Tuning a minibinder against a Pseudomonas DUF1934 domain-containing protein

Target, a DUF1934 domain-containing protein from Pseudomonas: MRAHEACDGLKDKKTFIATKNGSPLFETDLITVDNQSTYIIIEGSYRLGFREGQSIRLVIDRSTPDGEQTFVPNQRLREVFYLSMAGKHYAKAGTFNSTLDNINLKYRLNFKLTFNTHAEDIEVDLVIP

Starting binder, 63 residues: MSEEDEELVEILEEIGNAILLILPEREREKARRGESEDSELDIILYAILQILKNIIDAIEEAN

Structure prediction before any mutation:
């Protein structure tokens, strides 16, 4: 028996880590996954009901090939939006890297997307084990 | 910041927080239906949220 590492439980936990312009934005385990037949909705939520409340929601087609791709709205990674006290903002540009195991419903995504006209890059790294 | 200003910001934040508790579920429902169009209620809620943020920012910037 060689499973003496504390990490054995971590591979079974959802993670959602967000940064904005290279600085921490939020990290959460309040993650919803809505498995539809042709697409997946994933949302990470942080402190909803408080001033610093935020959420990031994405919709990705199940047919999206694994690997890194350019984000084009309404294709593959159809949309990503960010909700805060400033309202909602949709991603306009960027890149993403995804691995979709549609058989086991296990997903990994990393994206870096621009939401406004100037220097508001949001990166998310998420794992649905 | 004055005591009156702090109390005002706190009230505005409570209202904004209540809206931020409601909006994510409303947006999830629209996504499930494949819809992106905001209802009249959504438009009003986002407008209120923006107004609250602008007022809070103005109060804090003045102090």

All structures and binding effects here are computed predictions, not measurements.

What happens when the starting binder takes R28E + L49F, one mutation in each helix?

Result: The pair is predicted to be severely damaging, and the starting design remains the incumbent. Binder R28 originally forms a salt bridge with target E43, while binder L49 rests against target M85. The candidate cannot be placed reliably on the target, so its contacts are unknown. Putting an acid opposite E43 is a plausible cause, but the bulky phenylalanine could also contribute.

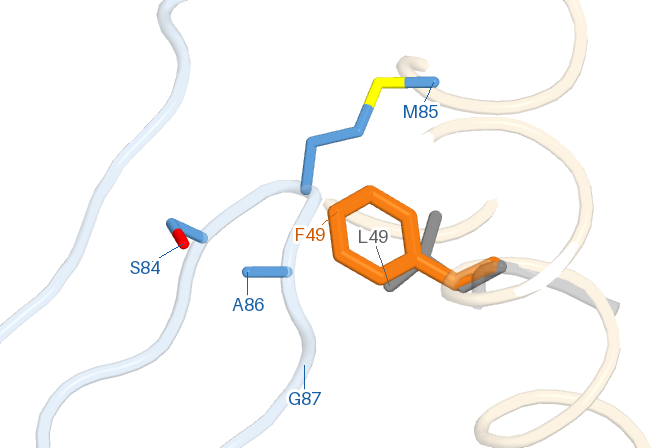
L49F, laid onto the earlier design's pose near target S84, M85, A86 and G87, with the old side chain gray, the new one orange and target residues blue. These views use one predicted model apiece and draw its polar contacts as dashes; the text follows the consensus of the predictions, so the two can differ.

How does the binder respond to N17A, in helix 1?

Result: N17A is predicted to be advantageous and is carried forward. Alanine gives up the asparagine's hydrogen bonds to the backbone of target G49 and R51 but still lies against target G49 and F50. Binder R32 also loses its packing on target D34. A small, helix-favoring residue may fit beside this target loop well enough to outweigh the lost bonds.

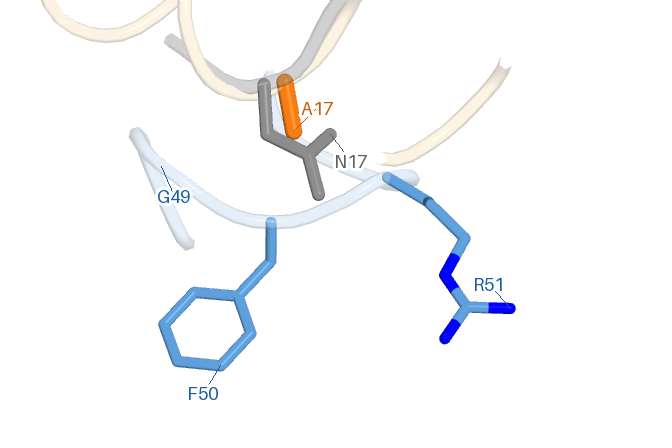
N17A beside target G49, F50 and R51.

What about an aromatic ring in each helix, with L20F + K53W?

Result: The combination is predicted to be damaging and is dropped. At binder position 20, phenylalanine keeps leucine's contacts with target G53, L83 and S84 but trades M85 for L48. At binder position 53, tryptophan moves from target A86 to R51 and M85. Binder A17 also loses touch with target F50. The rings may disturb the fit along these loops, though neither can be blamed alone.

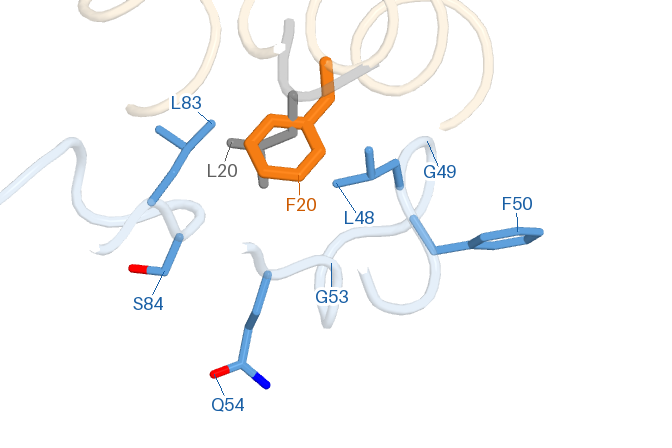
L20F among target L48, G53, L83 and S84.

How does helix 2 fare with L52I + K53Y + D57M?

Result: This candidate is predicted to be advantageous, and all three mutations enter the incumbent. Binder K53 reaches only target A86, whereas tyrosine covers both M85 and A86, a sensible pairing of a ring with nonpolar side chains. Binder I52 just grazes target M85, and binder position 57 has no lasting contact before or after. This comparison alone cannot divide the credit.

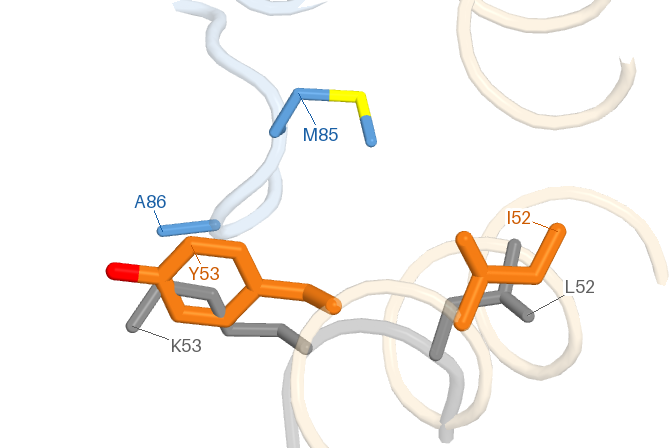
K53Y and L52I near target M85 and A86.

What does Y53L do at the same helix 2 site?

Result: Leucine is predicted to be damaging, so Y53 stays. Binder L53 still touches target A86 but no longer M85, and a new contact between binder Y46 and target G87 does not compensate. Being hydrophobic is apparently not enough here, and reaching M85 may be what matters.

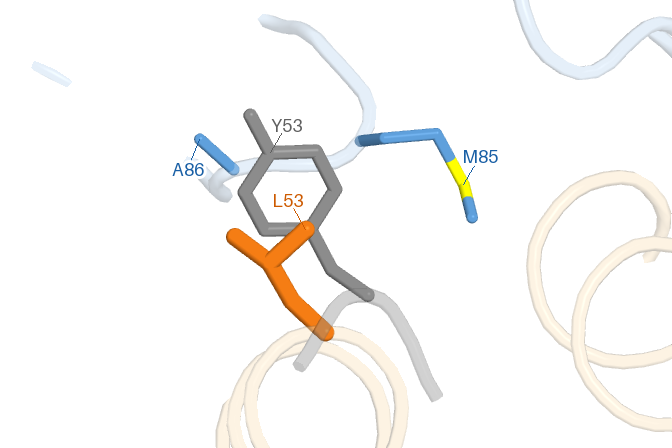
Y53L beside target M85 and A86.

And if Y53K restores the original lysine while I52 and M57 remain?

Result: The reversion is predicted to be damaging and is discarded. Like leucine, lysine contacts target A86 alone, and binder L49 loses its hold on target M85 as well. Because only one residue changes, this shows that tyrosine itself contributes to the incumbent's predicted advantage, probably through better coverage of M85.

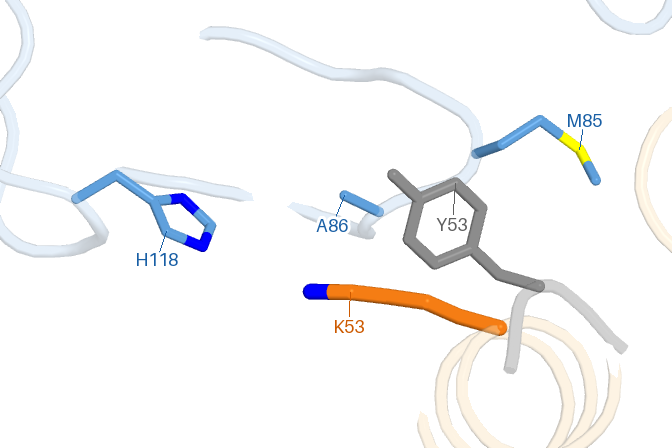
Y53K near target M85, A86 and H118.

What follows from P24A, within helix 1?

Result: P24A is predicted to be strongly advantageous and joins the incumbent. Proline touches target L48 and L83, while alanine touches only L48, and binder E27 loses a backbone hydrogen bond to target R57. These contacts do not explain the gain. Proline lacks the backbone NH needed for regular helical hydrogen bonding, so alanine may let the helix settle into a better shape.

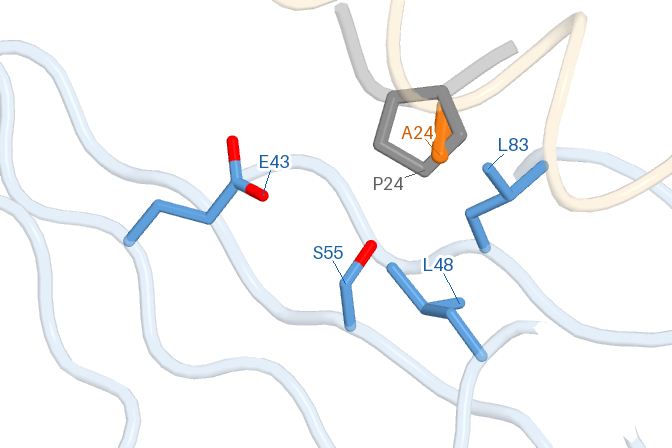
P24A among target E43, L48, S55 and L83.

How does a neutral polar side chain fare in helix 2, with Y53Q?

Result: Glutamine is predicted to be tolerated, with essentially no change, and the incumbent keeps Y53. Binder Q53 gives up target A86 but stays on M85, the opposite of leucine and lysine. This suggests that M85 is the more valuable partner and that an aromatic ring is not required to reach it.

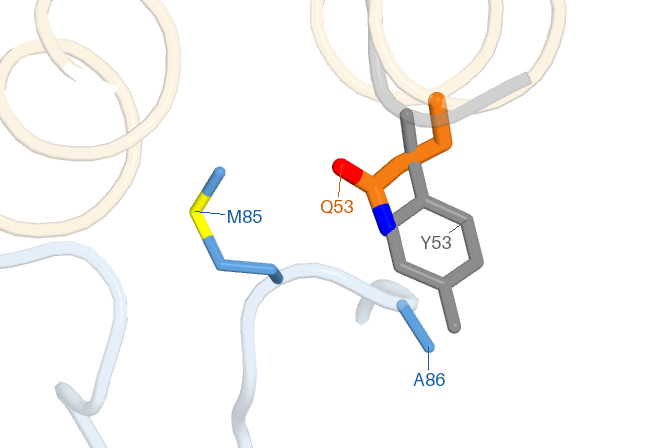
Y53Q beside target M85 and A86.

What is the effect of reversing a charge in helix 1 with E13R?

Result: The reversal is predicted to be tolerated, but brings no gain and is not kept. Binder E13 forms a salt bridge with target R51. Arginine still lies against R51, now placing two positive charges together. The salt bridge therefore seems to contribute little, perhaps because these long side chains can turn their charges toward water.

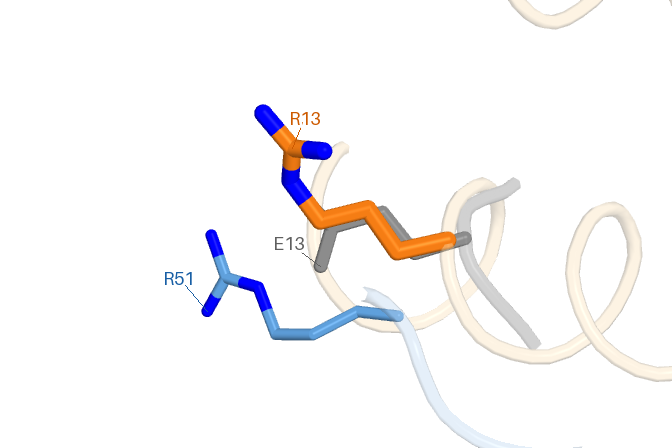
E13R next to target R51.

Where does E13A + L20F + I56Y lead, with changes in both helices?

Result: Together they are predicted to be severely damaging, and none is retained. Binder A13 touches target R51 without the salt bridge, and binder Y56 swaps a faint contact with target M85 for a hydrogen bond to R51. Binder F20 gains target Q54 but loses M85, while binder A24 comes away from target L48. Both L20F candidates lose the contact between position 20 and M85, hinting that the ring fits poorly, although it is never tested alone.

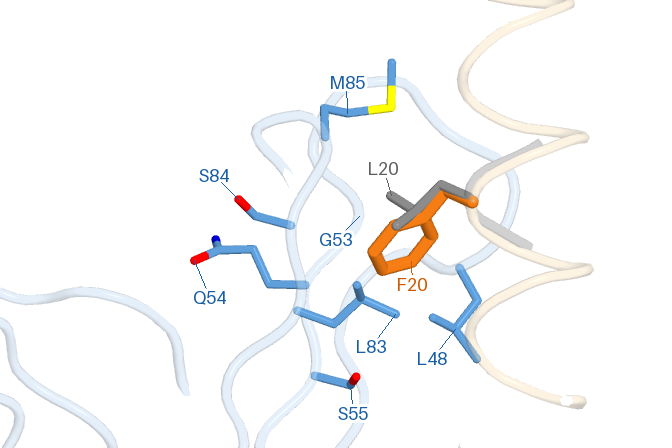
L20F among target L48, G53, Q54, L83, S84 and M85.

What comes of A17S + A31G in helix 1 together with Y53K in helix 2, written A17S + A31G + Y53K?

Result: The set is predicted to be tolerated, leaving the incumbent unchanged. Binder S17 keeps alanine's packing and adds hydrogen bonds to the backbone of target F50 and R51. Binder position 31 trades packing on target R57 for a backbone hydrogen bond to target Q36, while binder K53 again misses target M85. Since Y53K alone is predicted to hurt in an earlier background, the other mutations may be offsetting it.

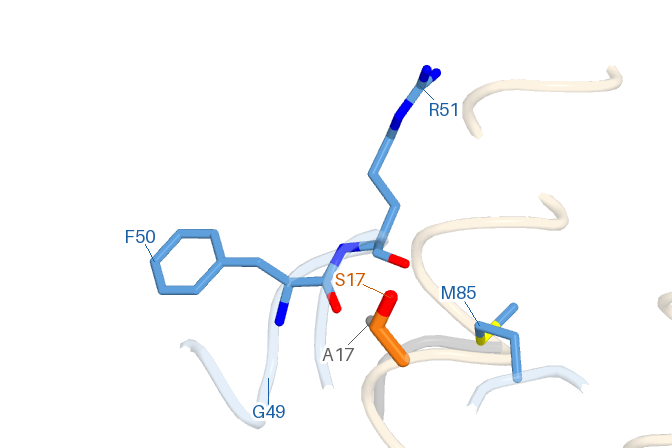
A17S near target G49, F50, R51 and M85.

How do two new charges, A24R + Y53D, play out?

Result: They are predicted to be severely damaging and are set aside. Binder R24 forms a salt bridge with target E43 and touches L83, but leaves L48. Binder D53 only brushes target R51, M85 and A86, and binder L20 loses both target L48 and M85. A long arginine may pry helix 1 away, or the short acid may cover M85 poorly. Either way, the new salt bridge does not make up for it.

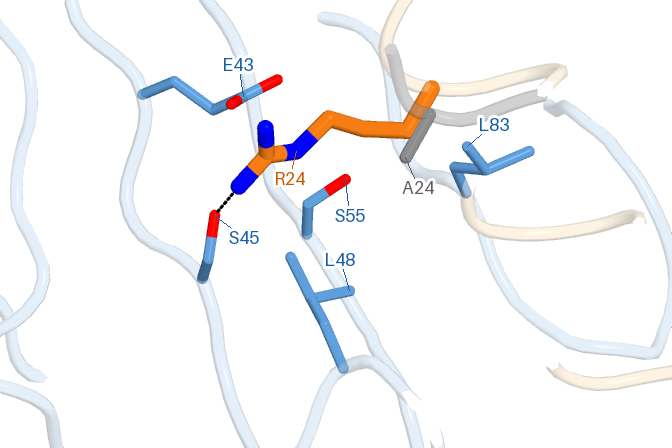
A24R among target E43, S45, L48, S55 and L83.

What happens with L49T, a shorter and more polar residue in helix 2?

Result: Threonine is predicted to be damaging, so L49 remains. Binder L49 sits against target M85, which threonine hardly reaches. No other contact changes, so lost nonpolar packing is a likely cause, though threonine is also less comfortable in a helix.

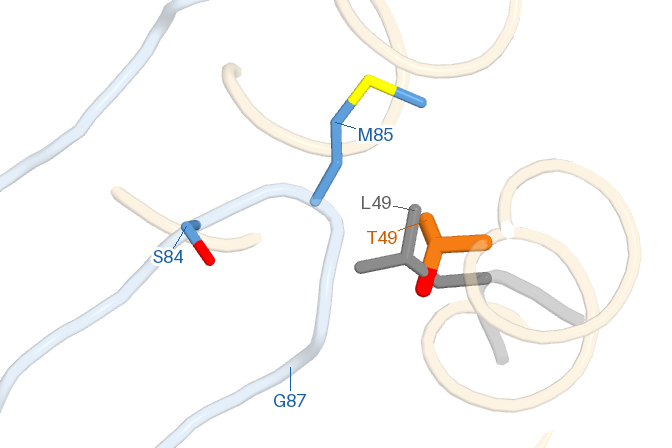
L49T near target S84, M85 and G87.

How does the incumbent respond to A31G + I55E, one in each helix?

Result: The pair is predicted to be advantageous, and both are carried forward. Binder G31 again exchanges alanine's packing on target R57 for a backbone hydrogen bond to target Q36. Binder R28 now packs against target E43, though it also nears the like-charged target R57. Removing the methyl group may let this end of helix 1 sit closer. Binder position 55 makes no lasting target contact with either residue, but an indirect contribution cannot be excluded.

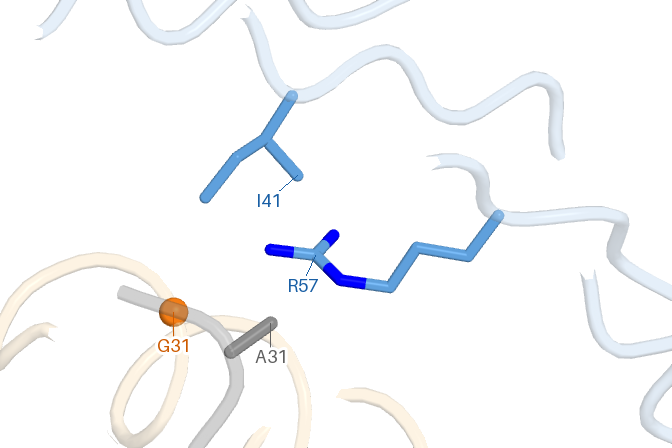
A31G near target I41 and R57.

What does L20M + E27F + L49M do across the two helices?

Result: This candidate is predicted to be severely damaging and is not adopted. Both methionines keep the target partners of the leucines they replace. Binder F27 stays on target F81 and gains packing on L83 and K88, plus a backbone hydrogen bond to R57, but loses glutamate's salt bridge with K88. Binder A24 also leaves target L48. The missing charge pair may matter, as may the methionines' greater flexibility, and the effects cannot be separated.

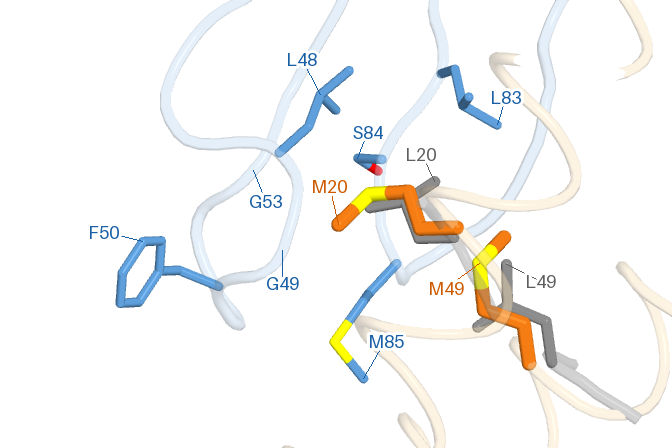
L20M and L49M around target L48, G53, L83, S84 and M85.

What about Y46K, in helix 2?

Result: Y46K is predicted to be damaging, and the tyrosine stays. The ring of binder Y46 lies against target L83 and K88. Lysine loses that packing and brings a positive charge close to K88, so both shape and charge plausibly work against it.

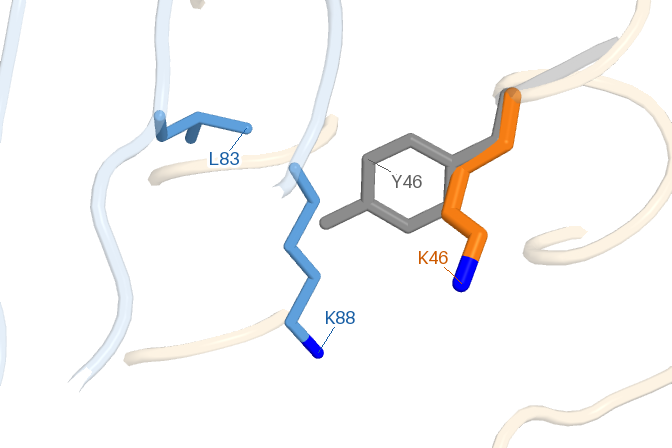
Y46K beside target L83 and K88.

How does helix 1 take A24E + E27F + R28W?

Result: The trio is predicted to be severely damaging and is dropped. In the incumbent, binder A24 touches target L48, while binder E27 and R28 form salt bridges with target K88 and E43. No dependable bound arrangement emerges for the candidate, so its contacts cannot be read. Removing both bridges while adding bulk and an acid near target E43 offers several possible causes.

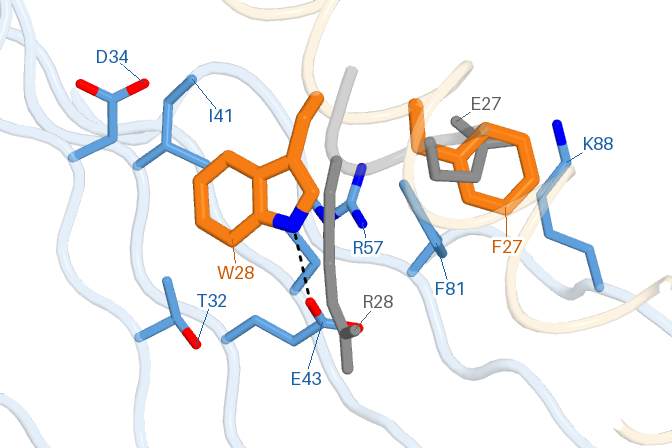
R28W and E27F near target D34, E43, R57, F81 and K88.

The best design overall carries N17A + P24A + A31G + L52I + K53Y + I55E + D57M. It is predicted to be a large improvement on the start, and its interface is modelled with confidence.

Final binder: MSEEDEELVEILEEIGAAILLILAEREREKGRRGESEDSELDIILYAILQIIYNEIMAIEEAN

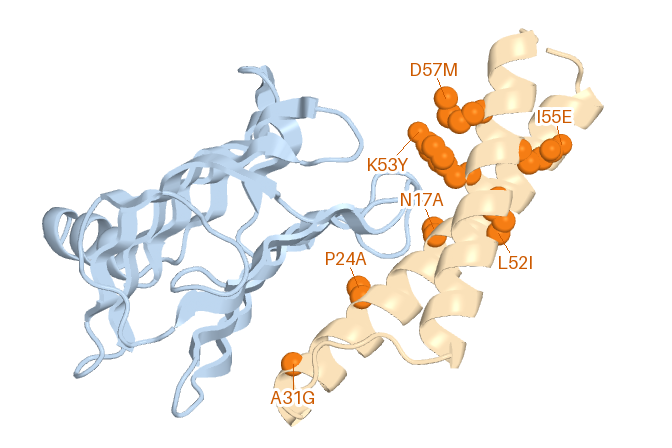
The final complex, with the target pale blue, the binder pale orange and the side chains that differ from the start as orange spheres.

The predictions favor a binder that fits closely over target L48, L83 and M85. Along helix 1, they favor alanine at 17 against target G49 and F50 and, most clearly, alanine over proline at 24. The leucines at binder 20 and 21 supply nonpolar packing, although 21 is untested and 20 changes only in combinations. Glycine at binder 31 appears useful near target Q36, with the same caution about combinations.

Along helix 2, they favor tyrosine at 46 against target L83 and K88, leucine at 49 against M85, and a residue at 53 that also reaches M85, with tyrosine and glutamine about equal. Binder E27 and R28 seem worth keeping opposite target K88 and E43, since every candidate replacing either is predicted to fare far worse, though always alongside other mutations. The charge at binder 13 appears to matter little.

The predictions argue against lysine at binder 46, threonine at 49, and leucine or lysine at 53. More tentatively, they disfavor phenylalanine at 20 and larger, charged residues at 24. An added hydrogen bond or salt bridge is no guarantee of improvement when the surrounding fit is lost.